The target is the bacterial transcription elongation factor GreA.

Target sequence: MKDRLIKKFEDEIHALDRELKLELPKEIKRARELGDLRENAEYSAAKERQRLVESRISQLKKRVAEIALIQIDRIPTDRAGFGSRVHVVEKNGEQLVFQLVMPEDADAGKGMISTTSPIGRAFLNKEPGDVVKVTTPGGTREFEIVKLQTIHDEAE

Starting minibinder: GLKSLMPEFQELIARAVNFENFDVPASEIEALLEEMEAQMKAYEEWQESQGGEGVSPMALLLADFQYMYVEELYEELKVLLKEKKAEEEAEAQ

Predicted structure:
Amino acid sequence: MKDRLIKKFEDEIHALDRELKLELPKEIKRARELGDLRENAEYSAAKERQRLVESRISQLKKRVAEIALIQIDRIPTDRAGFGSRVHVVEKNGEQLVFQLVMPEDADAGKGMISTTSPIGRAFLNKEPGDVVKVTTPGGTREFEIVKLQTIHDEAE
Amino acid sequence: GLKSLMPEFQELIARAVNFENFDVPASEIEALLEEMEAQMKAYEEWQESQGGEGVSPMALLLADFQYMYVEELYEELKVLLKEKKAEEEAEAQ
């Protein structure tokens, strides 16, 4: 569910925001009290961390906004999309199951394939019965989608 | 073997994905690119030496998926490196 993904990002945003608004100002104030700001390594390090935290928060909020724009009604019920579990069969009868996830959750060894990866993009918007051809270092592979479980199937 | 290559690919992917989210020095991007090049080359050499013996077809396929993702992230990081170098040169003036 996208609730779990949003919670993961919101928890990180909350931790970074606390650092930005509570911890870093205290470190900067403490560093000012120690001496000349231009020569103070502690002040410079704190300011650098502040900029990095601001950048990270901005990017995480962008990710949350993108996920929030994914409306359950607009996610296809009959095509592979975000959160879909895709069951495929190769020509040799070998079966594979993977789930389409956000880039931050990708772990191909666990069957979690990023929607932005070459393989993830190849499967987006595909239907059961579709054949997907992928050129890998090991050769060209063909996968037939035999079963698709969307996030709508899980809600039922 | 494959057991040593897969954890390296996963680690490289995690770092590459995070670099879009952090303002990191160009030197760190360069270091990651060098690591990615080394691991891609190691995978390619393993495959050329008849890789896949004693490895399940599933494990080999997932390794190919990881390699393809690393290759794409590598190209994206090369673009990011050019942008970061330009920024650092402007700041040095």

All structures and effects on binding described here are a prediction model's estimates, presumably reasonable but not measured.

The first design makes the substitutions L61E, Q66M and M68I in helix 3 of the binder, and is predicted to bind more weakly than the start. Neither sequence can be placed reliably on GreA, so no contact explains the difference. The start remains the working design.

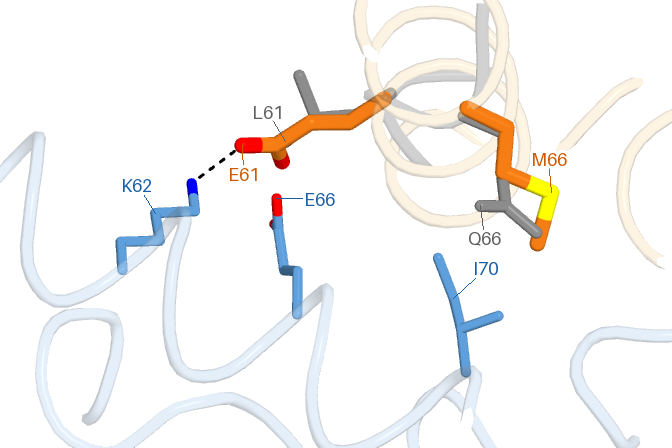
L61E and Q66M near target Lys62, Glu66 and Ile70, with old side chains gray, new ones orange and target residues blue. Throughout, dashed lines are the polar contacts of just the one model drawn; the discussion ignores those that don't recur across predictions.

With V17K in helix 1 and Y69F and E72Q in helix 3, predicted affinity falls. The set adds a positive charge and removes a hydroxyl and a negative charge, but the binding mode is too uncertain to say which matters.

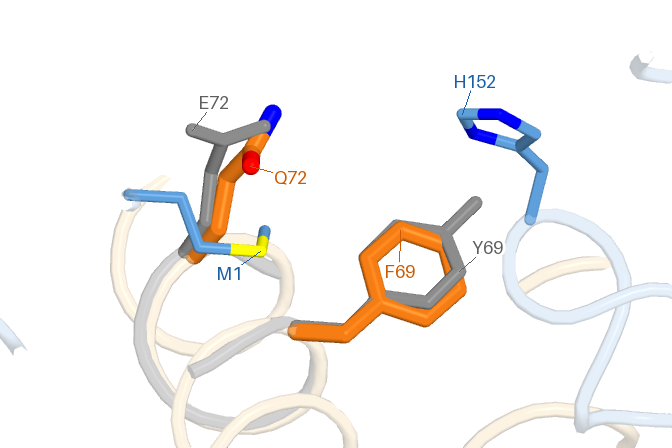
Y69F and E72Q with target Met1 and His152.

Combining E20Y in helix 1, D23A in the following loop and L62K in helix 3 is predicted to weaken binding. The binder loses two acids and gains a lysine, and still has no well-defined position on the target.

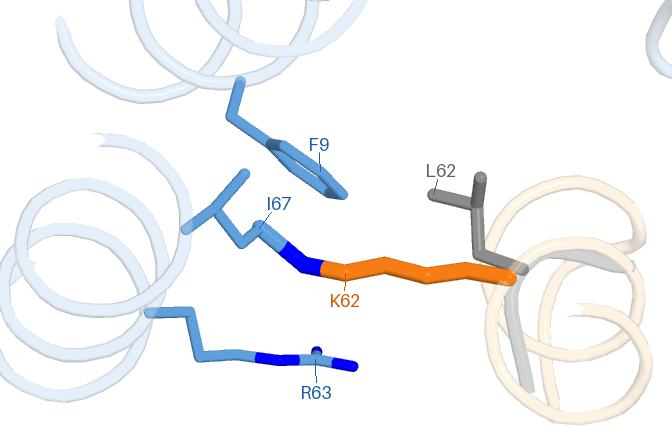
L62K with target Phe9, Arg63 and Ile67.

D64Q, F65L and E72Y, all in helix 3, reduce predicted binding. Two acids become neutral and an aromatic ring gives way to leucine, with no trustworthy interface against which to read these changes.

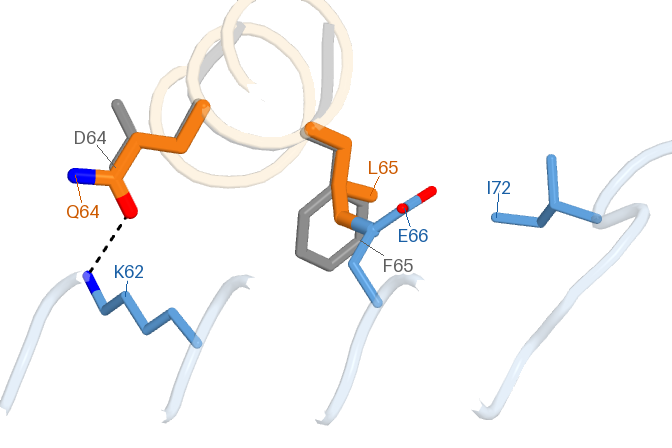
F65L and D64Q with target Lys62, Glu66 and Ile72.

Predicted affinity decreases with D23F in the loop, Y43F in helix 2 and M58V in helix 3. The two phenylalanines make the binder more hydrophobic, but its placement stays unresolved.

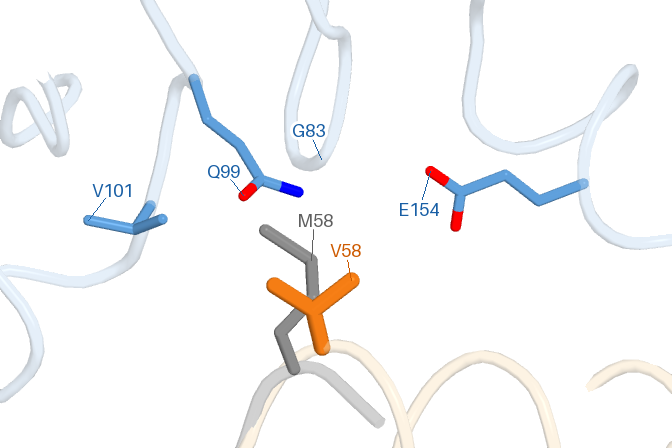
M58V with target Gly83, Gln99, Val101 and Glu154.

A design with three new glutamines in helix 3, D64Q, F65Q and E72Q, is predicted to bind more weakly. Again there are no dependable contacts to interpret.

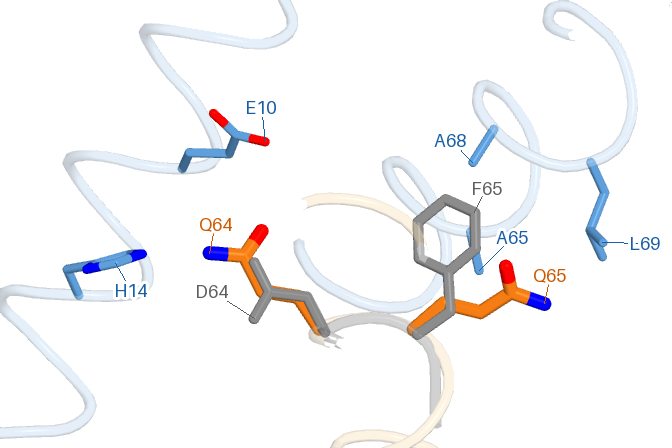
F65Q and D64Q with target Glu10, His14, Ala65, Ala68 and Leu69.

M68T alone lowers predicted affinity. Threonine is short and β-branched and generally suits a helix less well than methionine, which may matter in helix 3, though the modelled complex is too uncertain to confirm a cause. The working design is still the starting sequence.

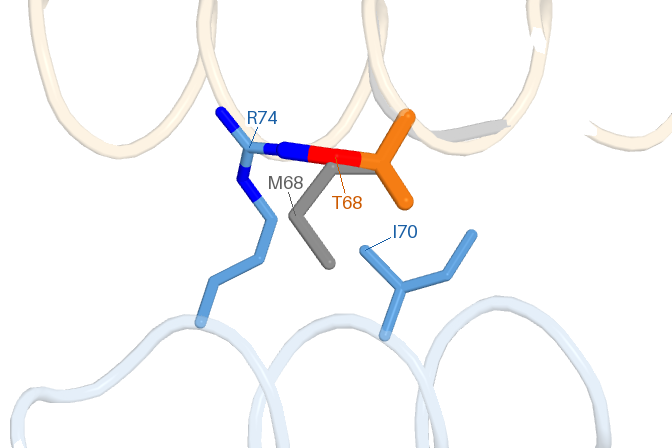
M68T with target Ile70 and Arg74.

M6R, in the loop near the binder's N-terminus, is predicted to strengthen binding greatly, and this becomes the working design. Arg6 makes no consistent contact with GreA, so its contacts do not explain the gain, and the effect may be indirect.

The binder as a whole now takes up a well-defined position. On helix 3, Phe65 sits against target Leu96, Ile119 and Phe143, while Tyr69 hydrogen-bonds to target Ser114 and Thr116. On helix 1, Asn18 and Asn21 hydrogen-bond to target Arg56 and Glu104, respectively.

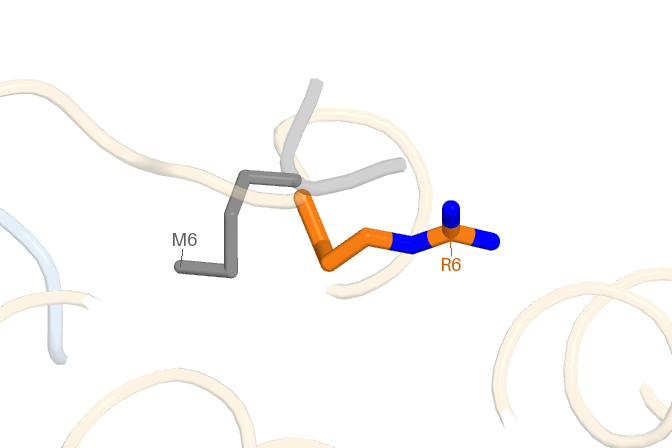
M6R, with no target residue close enough to be drawn.

Adding the loop substitutions L2M and D23E along with F65D in helix 3 leaves predicted binding essentially unchanged. Binder Leu2 only grazes target Gly109, whereas Met2 rests against it and forms a backbone-to-backbone hydrogen bond. Glu23 loses the faint contact that Asp23 has with target Gln59. Asp65 gives up the phenyl ring's contacts with target Leu96 and Phe143, but stays against target Ile119 and hydrogen-bonds to its backbone and to Ser117.

The binder also shifts. Its Pro57, Met58 and Leu61 gain contacts with target Glu94, Phe98 and Ile119, while its Val17, Asn21 and Phe22 lose theirs with target Pro103, Glu104 and Arg56. The gains and losses plausibly cancel, and the substitutions are not carried forward.

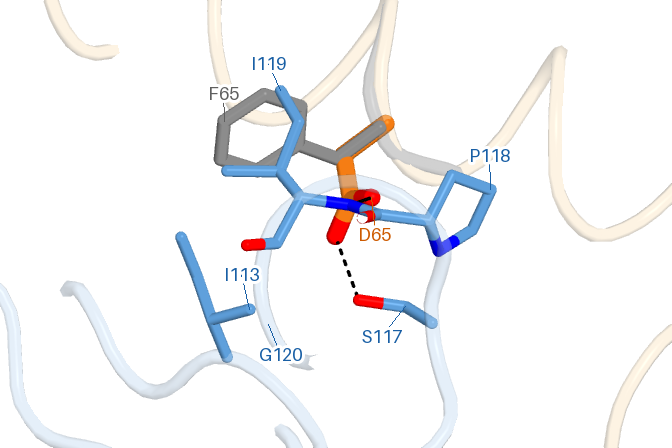
F65D with target Ile113, Ser117, Pro118, Ile119 and Gly120.

With M58T, D64Y and Q66Y in helix 3, predicted affinity falls sharply. In the working design, Met58 lies against target Glu94 and Leu96, and Gln66 against target Ala108. Asp64 fits beside target Thr136 and Pro137 and hydrogen-bonds to the backbone of Gly138. The new design has no reliable placement. Threonine may be too short, or the tyrosines too bulky, but the three effects cannot be separated.

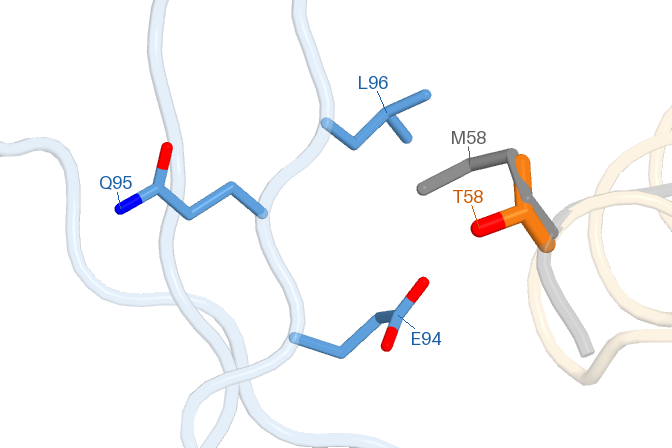
M58T with target Glu94, Gln95 and Leu96.

D64P, F65I and Y69F together are predicted to weaken binding severely, and the defined binding mode is lost. Each could contribute. Proline tends to disrupt a helix and lacks the carboxylate of Asp64, and isoleucine lacks the flat ring of Phe65. Phenylalanine at 69 has no hydroxyl to offer target Ser114 and Thr116.

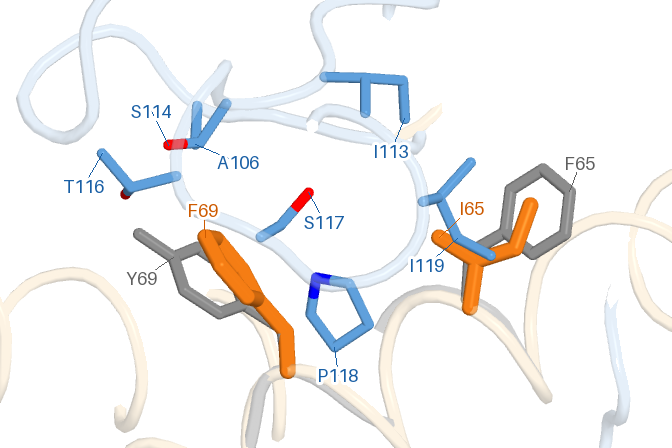
Y69F and F65I with target Ile113, Ser114, Thr116, Ser117, Pro118 and Ile119.

F65V on its own greatly reduces predicted binding, and the model no longer settles on a position for the binder. Valine is probably too small to span target Leu96, Ile119 and Phe143 as phenylalanine does. It also cannot make the side-chain hydrogen bonds available to aspartate, which is tolerated here alongside two other substitutions and a shifted binder. Hydrophobic character alone appears insufficient at this position.

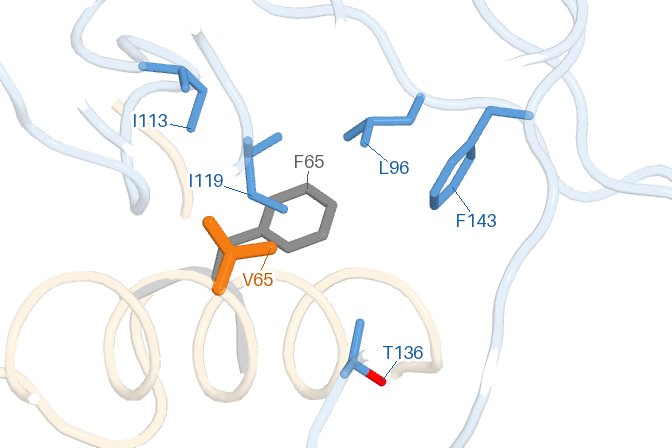
F65V with target Leu96, Ile113, Ile119, Thr136 and Phe143.

When N21R is made in helix 1, predicted affinity decreases. The hydrogen bond from Asn21 to target Glu104 becomes a salt bridge, which looks favorable locally. Elsewhere, however, binder Phe22 loses contact with target Arg56 and Leu60, and binder Phe65 with target Leu96. The lost packing seems to outweigh the new charge pair, and the working design still carries only M6R.

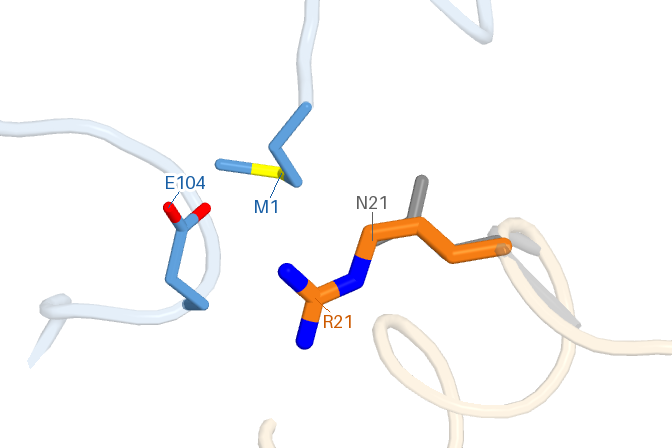
N21R with target Met1 and Glu104.

A design combining N18D and N21R in helix 1 with E72Q in helix 3 is predicted to bind more tightly, and becomes the working design. Asp18 forms a salt bridge with target Arg56 in place of the asparagine's hydrogen bond. Arg21 pairs with target Glu104 and lies against target Arg63, despite their like charges. Gln72 trades the glutamate's salt bridge with target Arg121 for a hydrogen bond, stays against target Pro118, and adds a hydrogen bond to the backbone of target Thr116.

Since N21R alone lowers predicted affinity, the gain presumably depends on one or both of its companions. Asp18 may offset the positive charge gathered around Arg21, and the amide of Gln72 can donate a hydrogen bond where a carboxylate cannot. Neither substitution is tested alone.

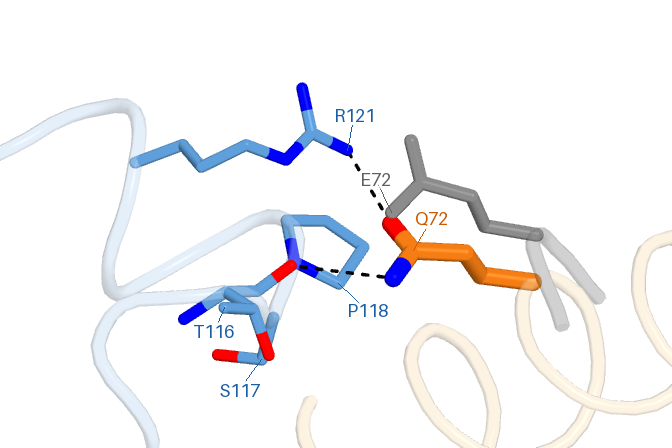
E72Q with target Thr116, Ser117, Pro118 and Arg121.

Q10H and R21Y in helix 1, together with F65W in helix 3, make predicted affinity fall steeply, and are not kept. In the working design, Gln10 hydrogen-bonds to the backbone of target Ala106 and touches Asp107, a fit that histidine may not reproduce. Tyrosine at 21 cannot form the salt bridge with target Glu104, and tryptophan may be too large for the site that holds Phe65. With the new design's placement uncertain, no single cause can be assigned.

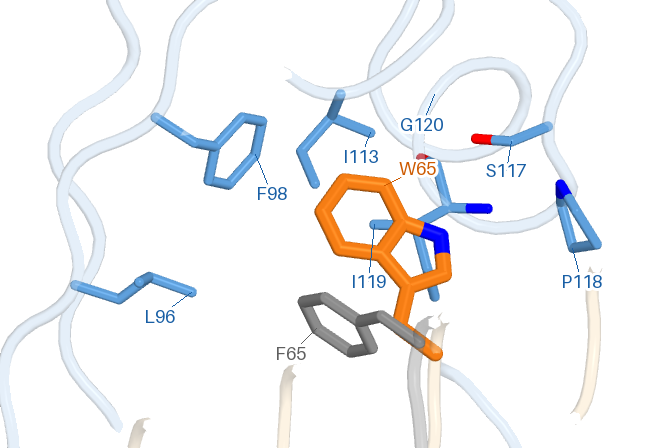
F65W with target Leu96, Phe98, Ile113, Ser117, Pro118 and Ile119.

The best design overall carries M6R, N18D, N21R and E72Q. It is predicted to bind far more tightly than the start, through a confidently modelled interface.

Final sequence: GLKSLRPEFQELIARAVDFERFDVPASEIEALLEEMEAQMKAYEEWQESQGGEGVSPMALLLADFQYMYVEQLYEELKVLLKEKKAEEEAEAQ

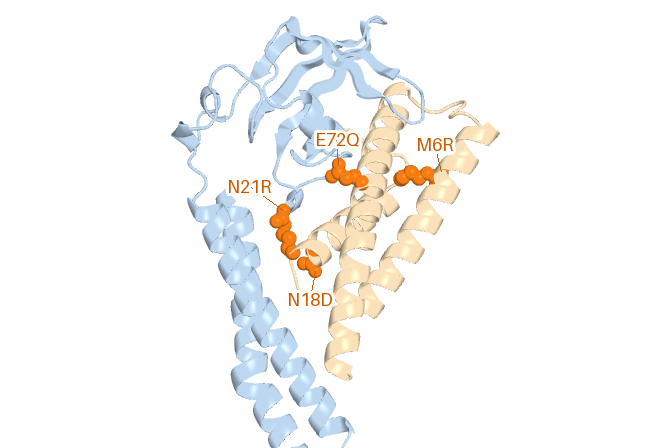
The final complex, with GreA pale blue, the binder pale orange and the side chains from M6R, N18D, N21R and E72Q as orange spheres.

The predictions favor a binder whose helix 3 covers the hydrophobic surface around target Leu96, Pro118, Ile119, Pro137 and Phe143. Phenylalanine at binder position 65 is the best-supported choice there, surrounded by Met58, Leu61, Tyr67 and Met68. Polar groups border this patch: binder Asp64 meets target Thr136 and Gly138, Tyr69 meets target Ser114 and Thr116, and Gln72 meets target Thr116 and Arg121. Their individual contributions are not isolated.

On helix 1, the predictions favor complementary charges as part of a set with Gln72: an acid at 18 for target Arg56 and arginine at 21 for target Glu104, with the neighboring Phe22 still resting on target Arg56 and Leu60. They also strongly favor arginine over methionine at binder position 6, although it has no steady partner on the target.

The predictions disfavor valine at 65 and a salt bridge gained at the expense of packing. On the less direct evidence of combined substitutions, they also disfavor isoleucine or tryptophan at 65, proline or tyrosine at 64, and removing the hydroxyl of Tyr69.